Mutations in a nanobody against carboxymuconolactone decarboxylase

The target, carboxymuconolactone decarboxylase: MTLVGGNSRQKGTKKPFRLKEPRLAPLTEAQWSEEQIKLLAPFKDEDGKVLNVIATLARHPKLFEHFMTFALYILQEQTLPARDREILILRIGWLCQAEYEFGQHTLAGKSVGLTDEEILRITKGPDEPGWSAFDAALIRAVDEFYYDAIISDATWKVLSERYNEHQLMDVIFTVGDYNLVSWALNSCGVQLEKGVPGFPEGSKK

The starting nanobody, numbered sequentially rather than by an antibody scheme: QLQLVESGGGLVQAGGSMRLSCAASRNTSNYFVGWHRQAPGKQRELVAKIFGRFTFYADSVKGRFTISRDNTKNTVYLQMNSLKVEDTAVYYCAANKILGFNEYWGQGTQVTVSS

Structure prediction before any mutation:
């Protein structure tokens, strides 16, 4: 499958289903083993609650611990500006139709300066009017990873005019991480917490 | 509001050791808490940070510095061993939530390593 005339692309012919309830429910605190109590303690908010994705992944404590080492690098230690990171995550969450990922990262994206208008524009793609050349290239890179499993020479050239080698690698691994997370969210049926927005109005095709 | 207060800085000879403390005004178990430093004429850089059992270190300090946390005291420590003149900087404690992207900063403590 290749790009044809812009940002319009197709991965399959049938509309994929999405779970309306958890297949693997997030653990409640009463269900935590001694190991899970230690692992999950720092993930509790001020009300003692843990995000649904965290309480779901902790069902497999060893996987959770190893995966979170990488995931925390991507969220806190990687070399991309936070705004650019959130553009990448929002775009891959949209392409994967992972509403949990998109919704949680709508909040994160706004906290690092994305506007509601920009977040909607991310759902429209890299050719939507209003993007700088560089921001459009970030979005286009995600589409190329998703559809082609490789970034094109043209997109690489635009990104490399600003990004160094580590930043280019962090683009790859940020998108890959959140594609993986999207698979987990969709397959486990992780539902948004109360009050977290879903996909923006006006984003449907 | 989260308040962070650093202590333990001062003058030390090269090869020596020093421990910095960052006391928080309330529980920070759900925060990244860590240390940044700024040497004269340089940009502020991450030194180390801790979240639960996850730790991260700048390459320049790996093997020499150790970050640790005592949640019962709401305090994070930076043990600095084998200090070098290039470790001279103002050291800042900082905290942020994993997804909230709020940052809180202490006022900094001077560490001076003499040759």
């Amino acid at each position: 499958m290749t790009l044809v005339g812009g940002n319009s692309r197709q991965k399959g012919t049938k509309k994929p289903f999405r779970l309306k309830e958890p297949r693997l429910a997030p653990l409640t605190e009463a269900q935590w083993s001694e190991e899970q109590i230690k692992l999950l303690a720092p993930f509790k908010d001020e009300d003692g609650k843990v995000l649904n994705v965290i309480a779901t992944l902790a069902r497999h404590p060893k996987l959770f611990e190893h995966f979170m080492t990488f995931a925390l690098y991507i969220l806190q230690e990687q070399t991309l500006p936070a705004r650019d990171r959130e553009i990448l995550i929002l775009r891959i969450g949209w392409l994967c139709q992972a509403e949990y990922e998109f919704g949680q990262h709508t909040l994160a994206g706004k906290s690092v300066g994305l506007t509601d208008e920009e977040i909607l524009r991310i759902t429209k793609g890299p050719d939507e009017p209003g993007w700088s050349a560089f921001d459009a290239a970030l979005i286009r890179a995600v589409d190329e990873f998703y559809y082609d499993a490789i970034i094109s020479d043209a997109t690489w050239k635009v990104l490399s005019e600003r990004y160094n080698e580590h930043q280019l690698m962090d683009v790859i691994f940020t998108v890959g991480d959140y594609n993986l997370v999207s698979w987990a969210l969709n397959s486990c049926g992780v539902q948004l917490e109360k009050g977290v927005p879903g996909f923006p109005e006006g984003s449907k095709k | 509001q989260l308040q962070l207060v650093e202590s333990g800085g001062g003058l030390v000879q090269a090869g020596g050791s020093m421990r910095l403390s960052c006391a928080a005004s309330r529980n920070t178990s759900n925060y990244f808490v860590g240390w940044h430093r700024q040497a004269p004429g340089k940009q502020r850089e991450l030194v180390a940070k801790i979240f639960g059992r996850f730790t991260f270190y700048a390459d320049s300090v790996k093997g020499r510095f150790t970050i640790s946390r005592d949640n019962t005291k709401n305090t994070v420590y930076l043990q600095m061993n084998s200090l070098k003149v290039e470790d001279t900087a103002v050291y800042y404690c900082a905290a942020n939530k994993i997804l909230g992207f709020n940052e809180y900063w202490g006022q900094g403590t001077q560490v001076t390593v003499s040759s």

All structures and binding changes came from a computer model's predictions, not from measurements.

The first step was K49Y+I98F. Binder Lys49 had formed a salt bridge with target Glu77, while binder Ile98 had touched target Phe43 and Leu72 and hydrogen-bonded to Gln76 through its backbone. With these mutations, the complex was predicted to be far more stable, and the variant became the working design. Tyr49 lay against target Gln76 and Glu77, hydrogen-bonding to the latter, and Phe98 reached target Phe43, Leu51, Ile54, Met68, Leu72 and Leu75. The larger side chain probably filled this hydrophobic patch better, although either mutation could have driven the gain.

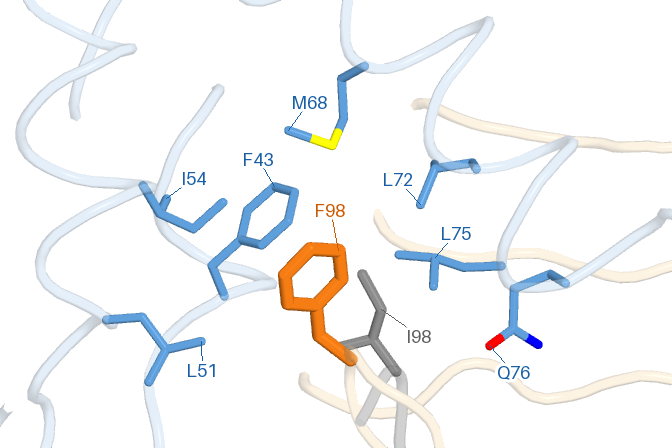
I98F, with the old side chain in gray, the new in orange, and target residues including Phe43, Met68 and Leu72 in blue. Dashes in these pictures mark polar contacts in a single prediction; a bond that most other predictions lack is treated as absent in the text.

Next came S29N+Y49P. Binder Ser29 had only grazed target Pro42, while Tyr49 had held target Gln76 and Glu77. Relative to the working design, the variant was expected to bind worse and was dropped. Asn29 hydrogen-bonded to the backbone of target Ala41, but Pro49 kept only Gln76. Losing Glu77, or straining the binder's backbone with proline, may have outweighed the new bond.

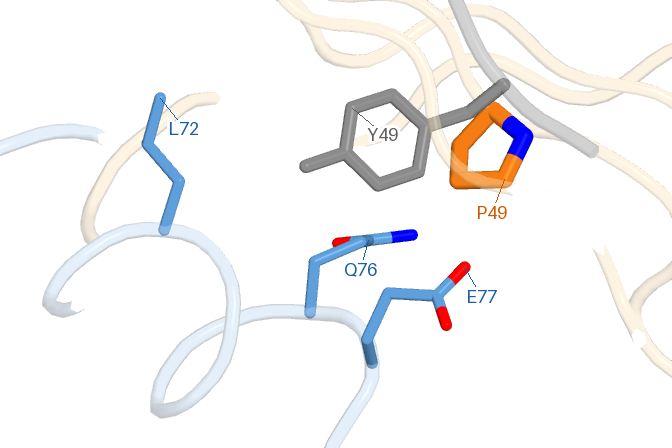
Y49P beside target Leu72, Gln76 and Glu77.

Y49K+N96G replaced the same tyrosine along with binder Asn96, which had lightly touched target Gln76. In the model, the pair left the binder far worse at binding. Lys49 hydrogen-bonded to Gln76 without engaging Glu77, and Gly96 made no lasting contact. The lost ring packing and a more flexible CDR3 loop were both plausible causes.

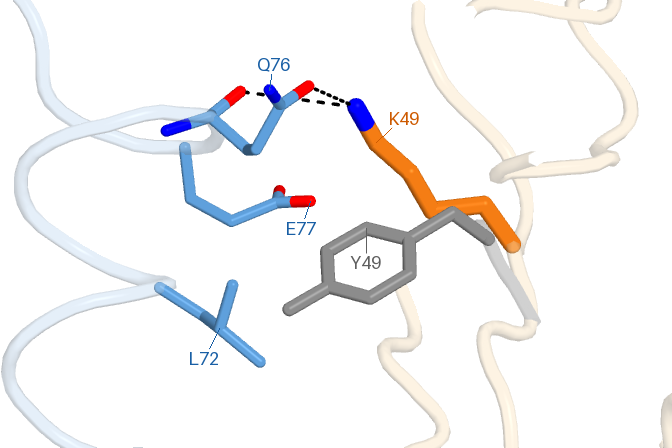
Y49K beside target Leu72, Gln76 and Glu77.

Y49F+F51L removed the hydroxyl of binder Tyr49, the partner of target Glu77, and the ring of binder Phe51, which had rested on target Pro42 and Phe43. The resulting complex was predicted to be much less stable. The model could not place the binder reliably, so no contacts were available to explain the loss.

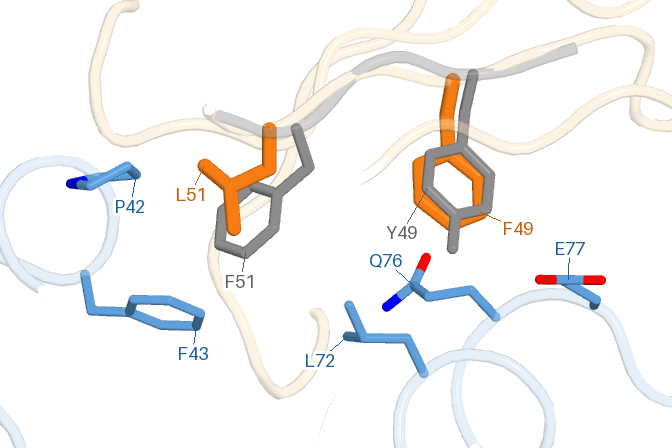
Y49F+F51L with target Pro42, Phe43, Gln76 and Glu77.

N30R+N96L changed two binder asparagines. Asn30 had touched target Pro42 and hydrogen-bonded to the backbone of Lys44, and Asn96 had brushed target Gln76. Compared with the working design, predicted binding was far weaker. The binder's placement was uncertain, so a need for small polar residues here remained a guess.

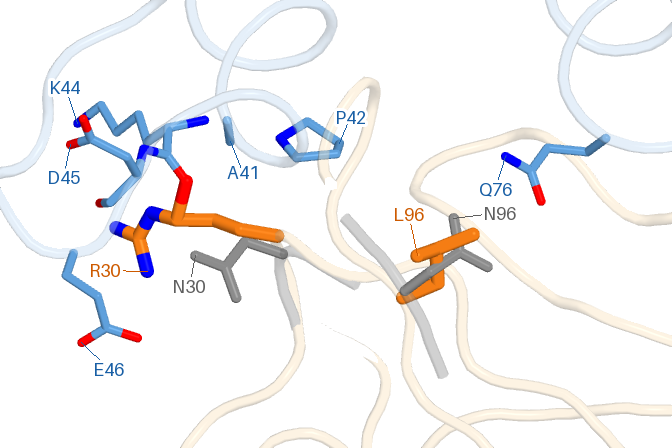
N30R+N96L with target Pro42, Lys44 and Gln76.

The next step was R53I+F54Y. Binder Arg53 had made a salt bridge with target Glu65, and binder Phe54 had leaned on target Met68 and Leu72. The modelled binder appeared better at binding, and both mutations joined the working design. Ile53 met target Lys38, while Tyr54 kept the old ring's partners. The salt bridge therefore seemed dispensable, but the contacts did not reveal which mutation helped.

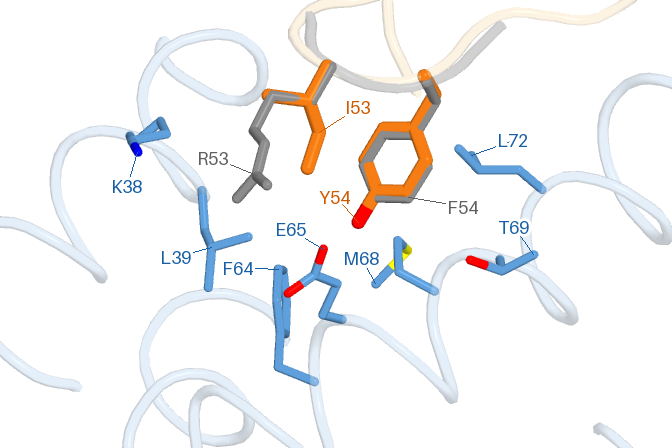
R53I+F54Y with target Lys38, Glu65, Met68 and Leu72.

F98Y added a hydroxyl to binder Phe98, the ring seated in the target's hydrophobic patch. With it, the complex was computed to be less stable, so phenylalanine stayed. Tyr98 retained target Phe43, Leu51 and Ile54 but lost Met68, Leu72 and Leu75. Burying a hydroxyl among nonpolar side chains is costly, and this probably displaced the ring.

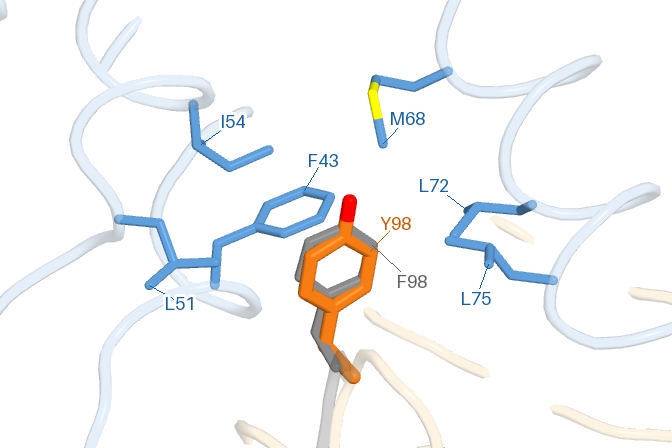
F98Y among target Phe43, Leu51, Ile54, Met68, Leu72 and Leu75.

N96G+F101V altered binder Asn96, at the fringe of target Gln76, and binder Phe101, which had lain on target Ala108. The pair was expected to bind worse than the working design. Gly96 had no stable partner, and Val101 sat against target Ser111 and Val112. Either a looser loop or the smaller hydrophobic side chain could have been responsible.

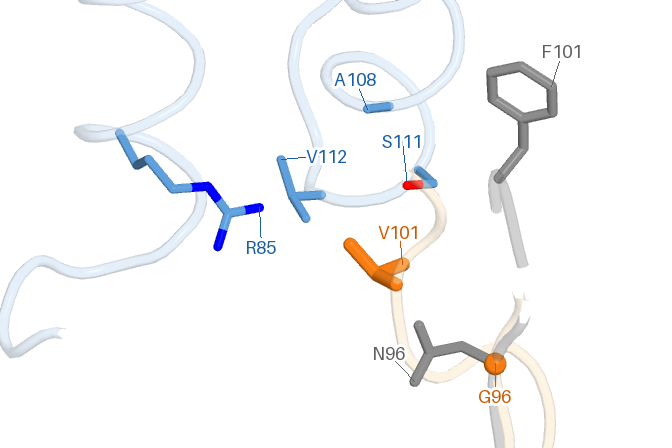
N96G+F101V near target Ala108, Ser111 and Val112, with the old binder laid onto the new pose.

F32Y+F56H followed. Binder Phe32 had contacted target Leu72 and Gln76, and binder Phe56 had contacted target Glu77. In the model, these mutations made binding much worse. Both new rings kept those partners, and His56 added a hydrogen bond to Glu77, so the contacts did not account for the drop.

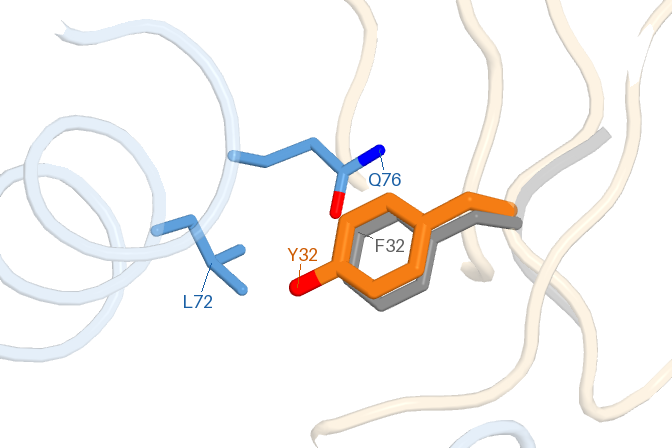
F32Y beside target Leu72 and Gln76.

Y54M put a flexible chain in place of binder Tyr54, which had covered target Met68 and Leu72. The complex carrying it was predicted to be far less stable. No dependable pose emerged, but since phenylalanine and tyrosine had both served here, the site may favor a flat, rigid ring.

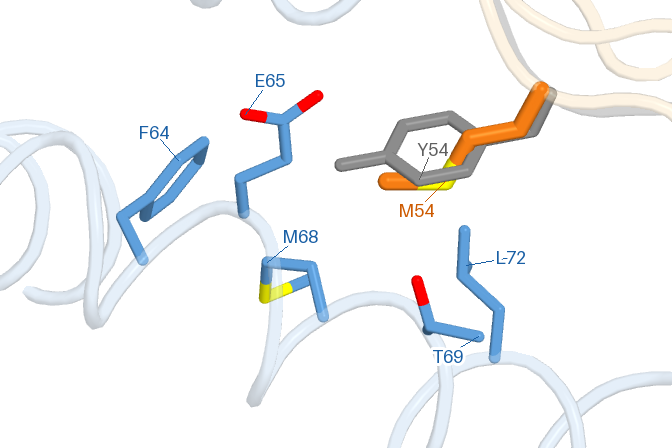
Y54M with target Glu65, Met68 and Leu72.

Y49K+F101P replaced binder Tyr49, on target Gln76 and Glu77, and binder Phe101, on target Ala108. Against the working design, computed binding was far poorer. Lys49 scarcely reached Gln76, and Pro101 touched target Ser111. Removing both rings probably cost packing, and proline may also have distorted the loop.

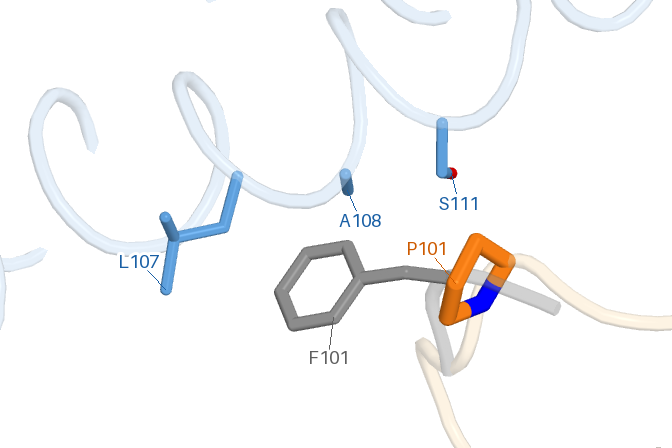
F101P near target Leu107, Ala108 and Ser111.

F56I exchanged binder Phe56, which had rested on target Glu77, for a branched side chain. The modelled binder came out far worse at binding. Ile56 still touched Glu77, suggesting that the ring's shape mattered more than hydrophobic contact alone.

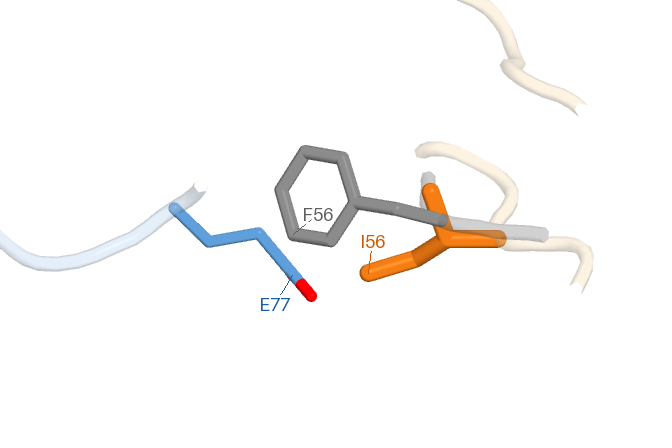
F56I beside target Glu77.

N96D placed a negative charge where binder Asn96 had skimmed target Gln76. With this mutation, the complex was expected to be less stable. Asp96 made no persistent contact. Unlike asparagine, its side chain could not donate a hydrogen bond, which may have mattered near Gln76 or within the loop.

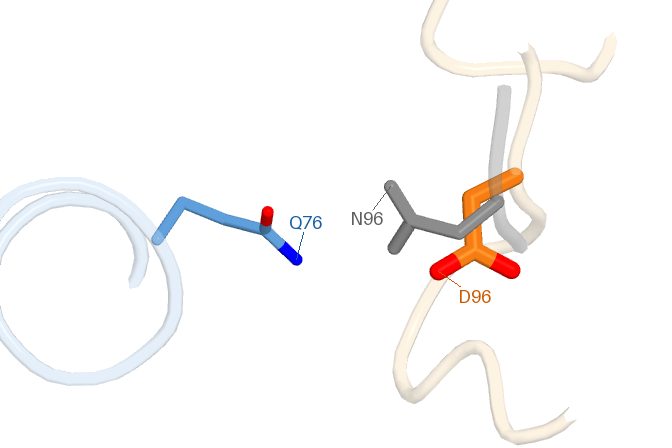
N96D beside target Gln76.

G100N gave a side chain to binder Gly100, which had had no regular contact with the target. The variant was predicted to bind better than the working design and replaced it. Asn100 itself only grazed target Ser111, but neighboring binder Phe101 now engaged the target more broadly. The benefit may have been indirect, with a less flexible residue steadying CDR3.

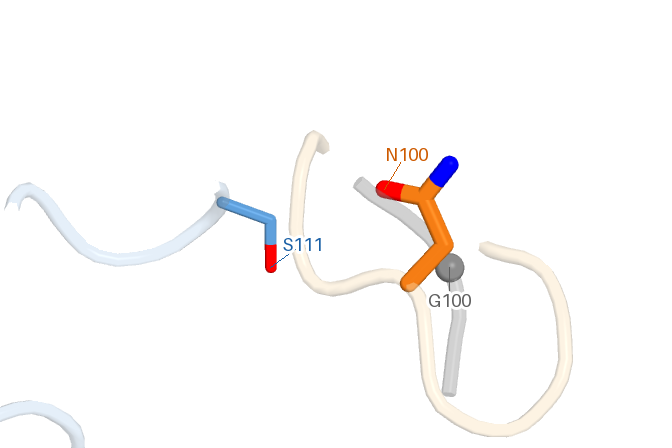
G100N beside target Ser111.

F101T replaced binder Phe101, which by then lay against target Leu75, Arg85, Ala108 and Val112, its backbone hydrogen-bonded to Ser111. In the model, the mutation weakened binding. Thr101 touched target Ala82 and hydrogen-bonded to Arg85, apparently too little to repay the lost hydrophobic packing.

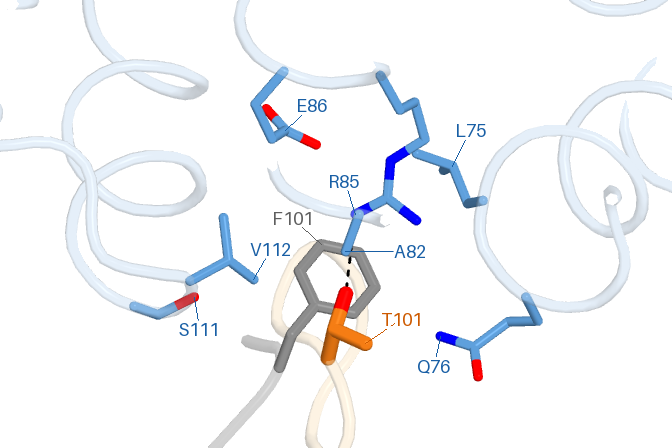
F101T among target Leu75, Ala82, Arg85 and Val112.

F56H, this time alone, changed the binder ring resting on target Glu77. The complex was predicted to be about as stable as before, and Phe56 was retained. His56 kept the contact and added a hydrogen bond, consistent with a site that accepts flat rings. This also pointed to F32Y as the likelier liability in F32Y+F56H, though the working design had since changed.

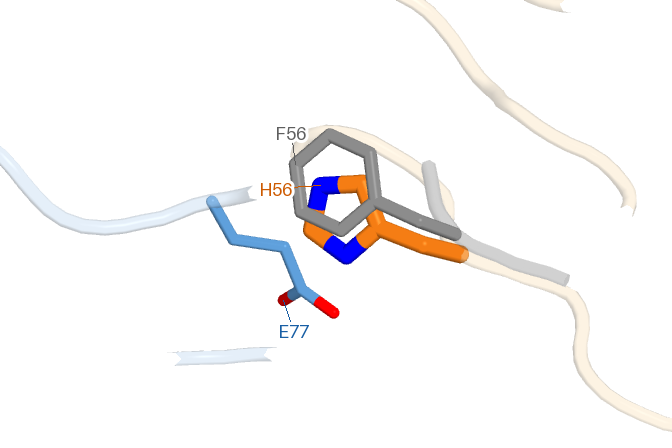
F56H beside target Glu77.

F101G removed the binder side chain that had spanned target Leu75, Arg85, Ala108 and Val112. Relative to the working design, it was expected to bind far worse. Gly101 hardly met target Ser111, and binder Asn102 lost its own contact with that serine. Glycine probably both uncovered the surface and loosened the loop.

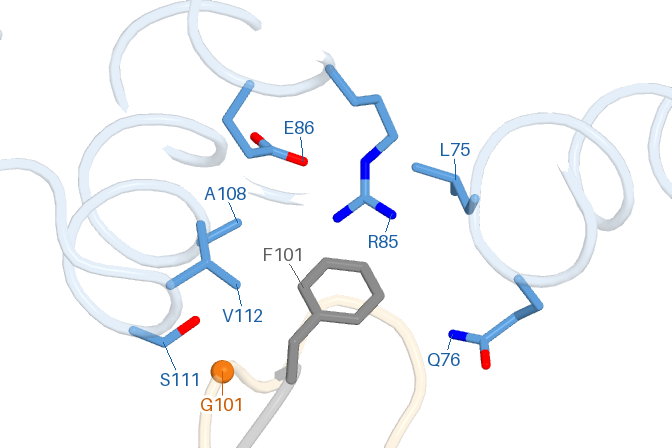
F101G among target Leu75, Arg85, Ala108, Ser111 and Val112.

Y54F+F101D changed binder Tyr54, on target Met68 and Leu72, and binder Phe101, on the surface around target Arg85 and Val112. Modelled binding was worse, and the pair was set aside. Phe54 kept its partners and added target Phe43. Asp101 formed a salt bridge with Arg85 but lost target Leu75 and Ala108. Charge pairing may not have made up for the ring, although Y54F could also have contributed.

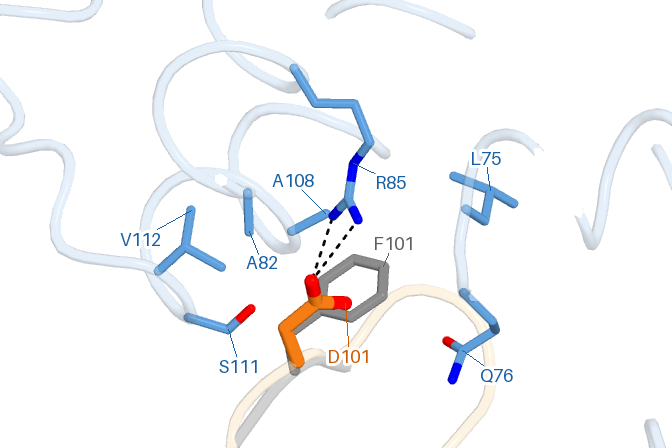
F101D among target Leu75, Arg85, Ser111 and Val112.

The best design carried K49Y+R53I+F54Y+I98F+G100N and was predicted to bind far better than the start, with a confidently modelled interface.

Its sequence: QLQLVESGGGLVQAGGSMRLSCAASRNTSNYFVGWHRQAPGKQRELVAYIFGIYTFYADSVKGRFTISRDNTKNTVYLQMNSLKVEDTAVYYCAANKFLNFNEYWGQGTQVTVSS

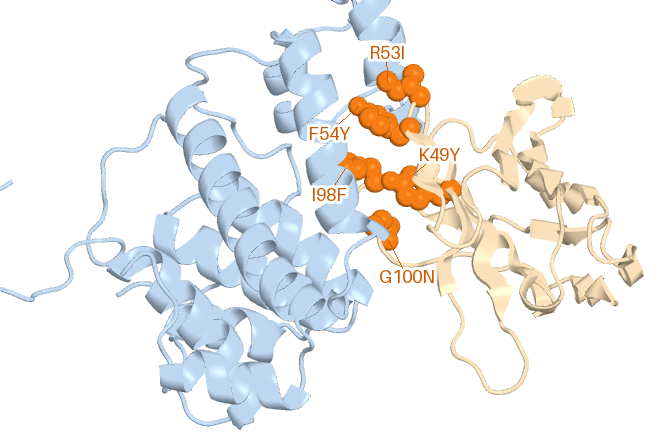
The final complex, with the target in pale blue, the binder in pale orange and the side chains that differ from the start as orange spheres.

Against this target, the predictions favored a binder rich in aromatic side chains. In CDR3, they favored Phe98 in the hydrophobic patch around target Phe43, Met68 and Leu72, and Phe101 across target Leu75, Arg85, Ala108 and Val112, with asparagine rather than glycine at binder position 100. In CDR2, they favored a ring at 54 over target Met68 and Leu72, and phenylalanine or histidine at 56 against target Glu77. Binder Tyr49, which combined packing with a hydrogen bond to that glutamate, also looked worth keeping, as did Asn30, Phe32 and Phe51, though none was changed alone. The predictions disfavored nonaromatic replacements at binder positions 54, 56 and 101, a hydroxyl on the ring at 98, and aspartate in place of Asn96 beside target Gln76. Where a new hydrogen bond or salt bridge came at the price of a well-seated ring, they favored the design that kept the ring.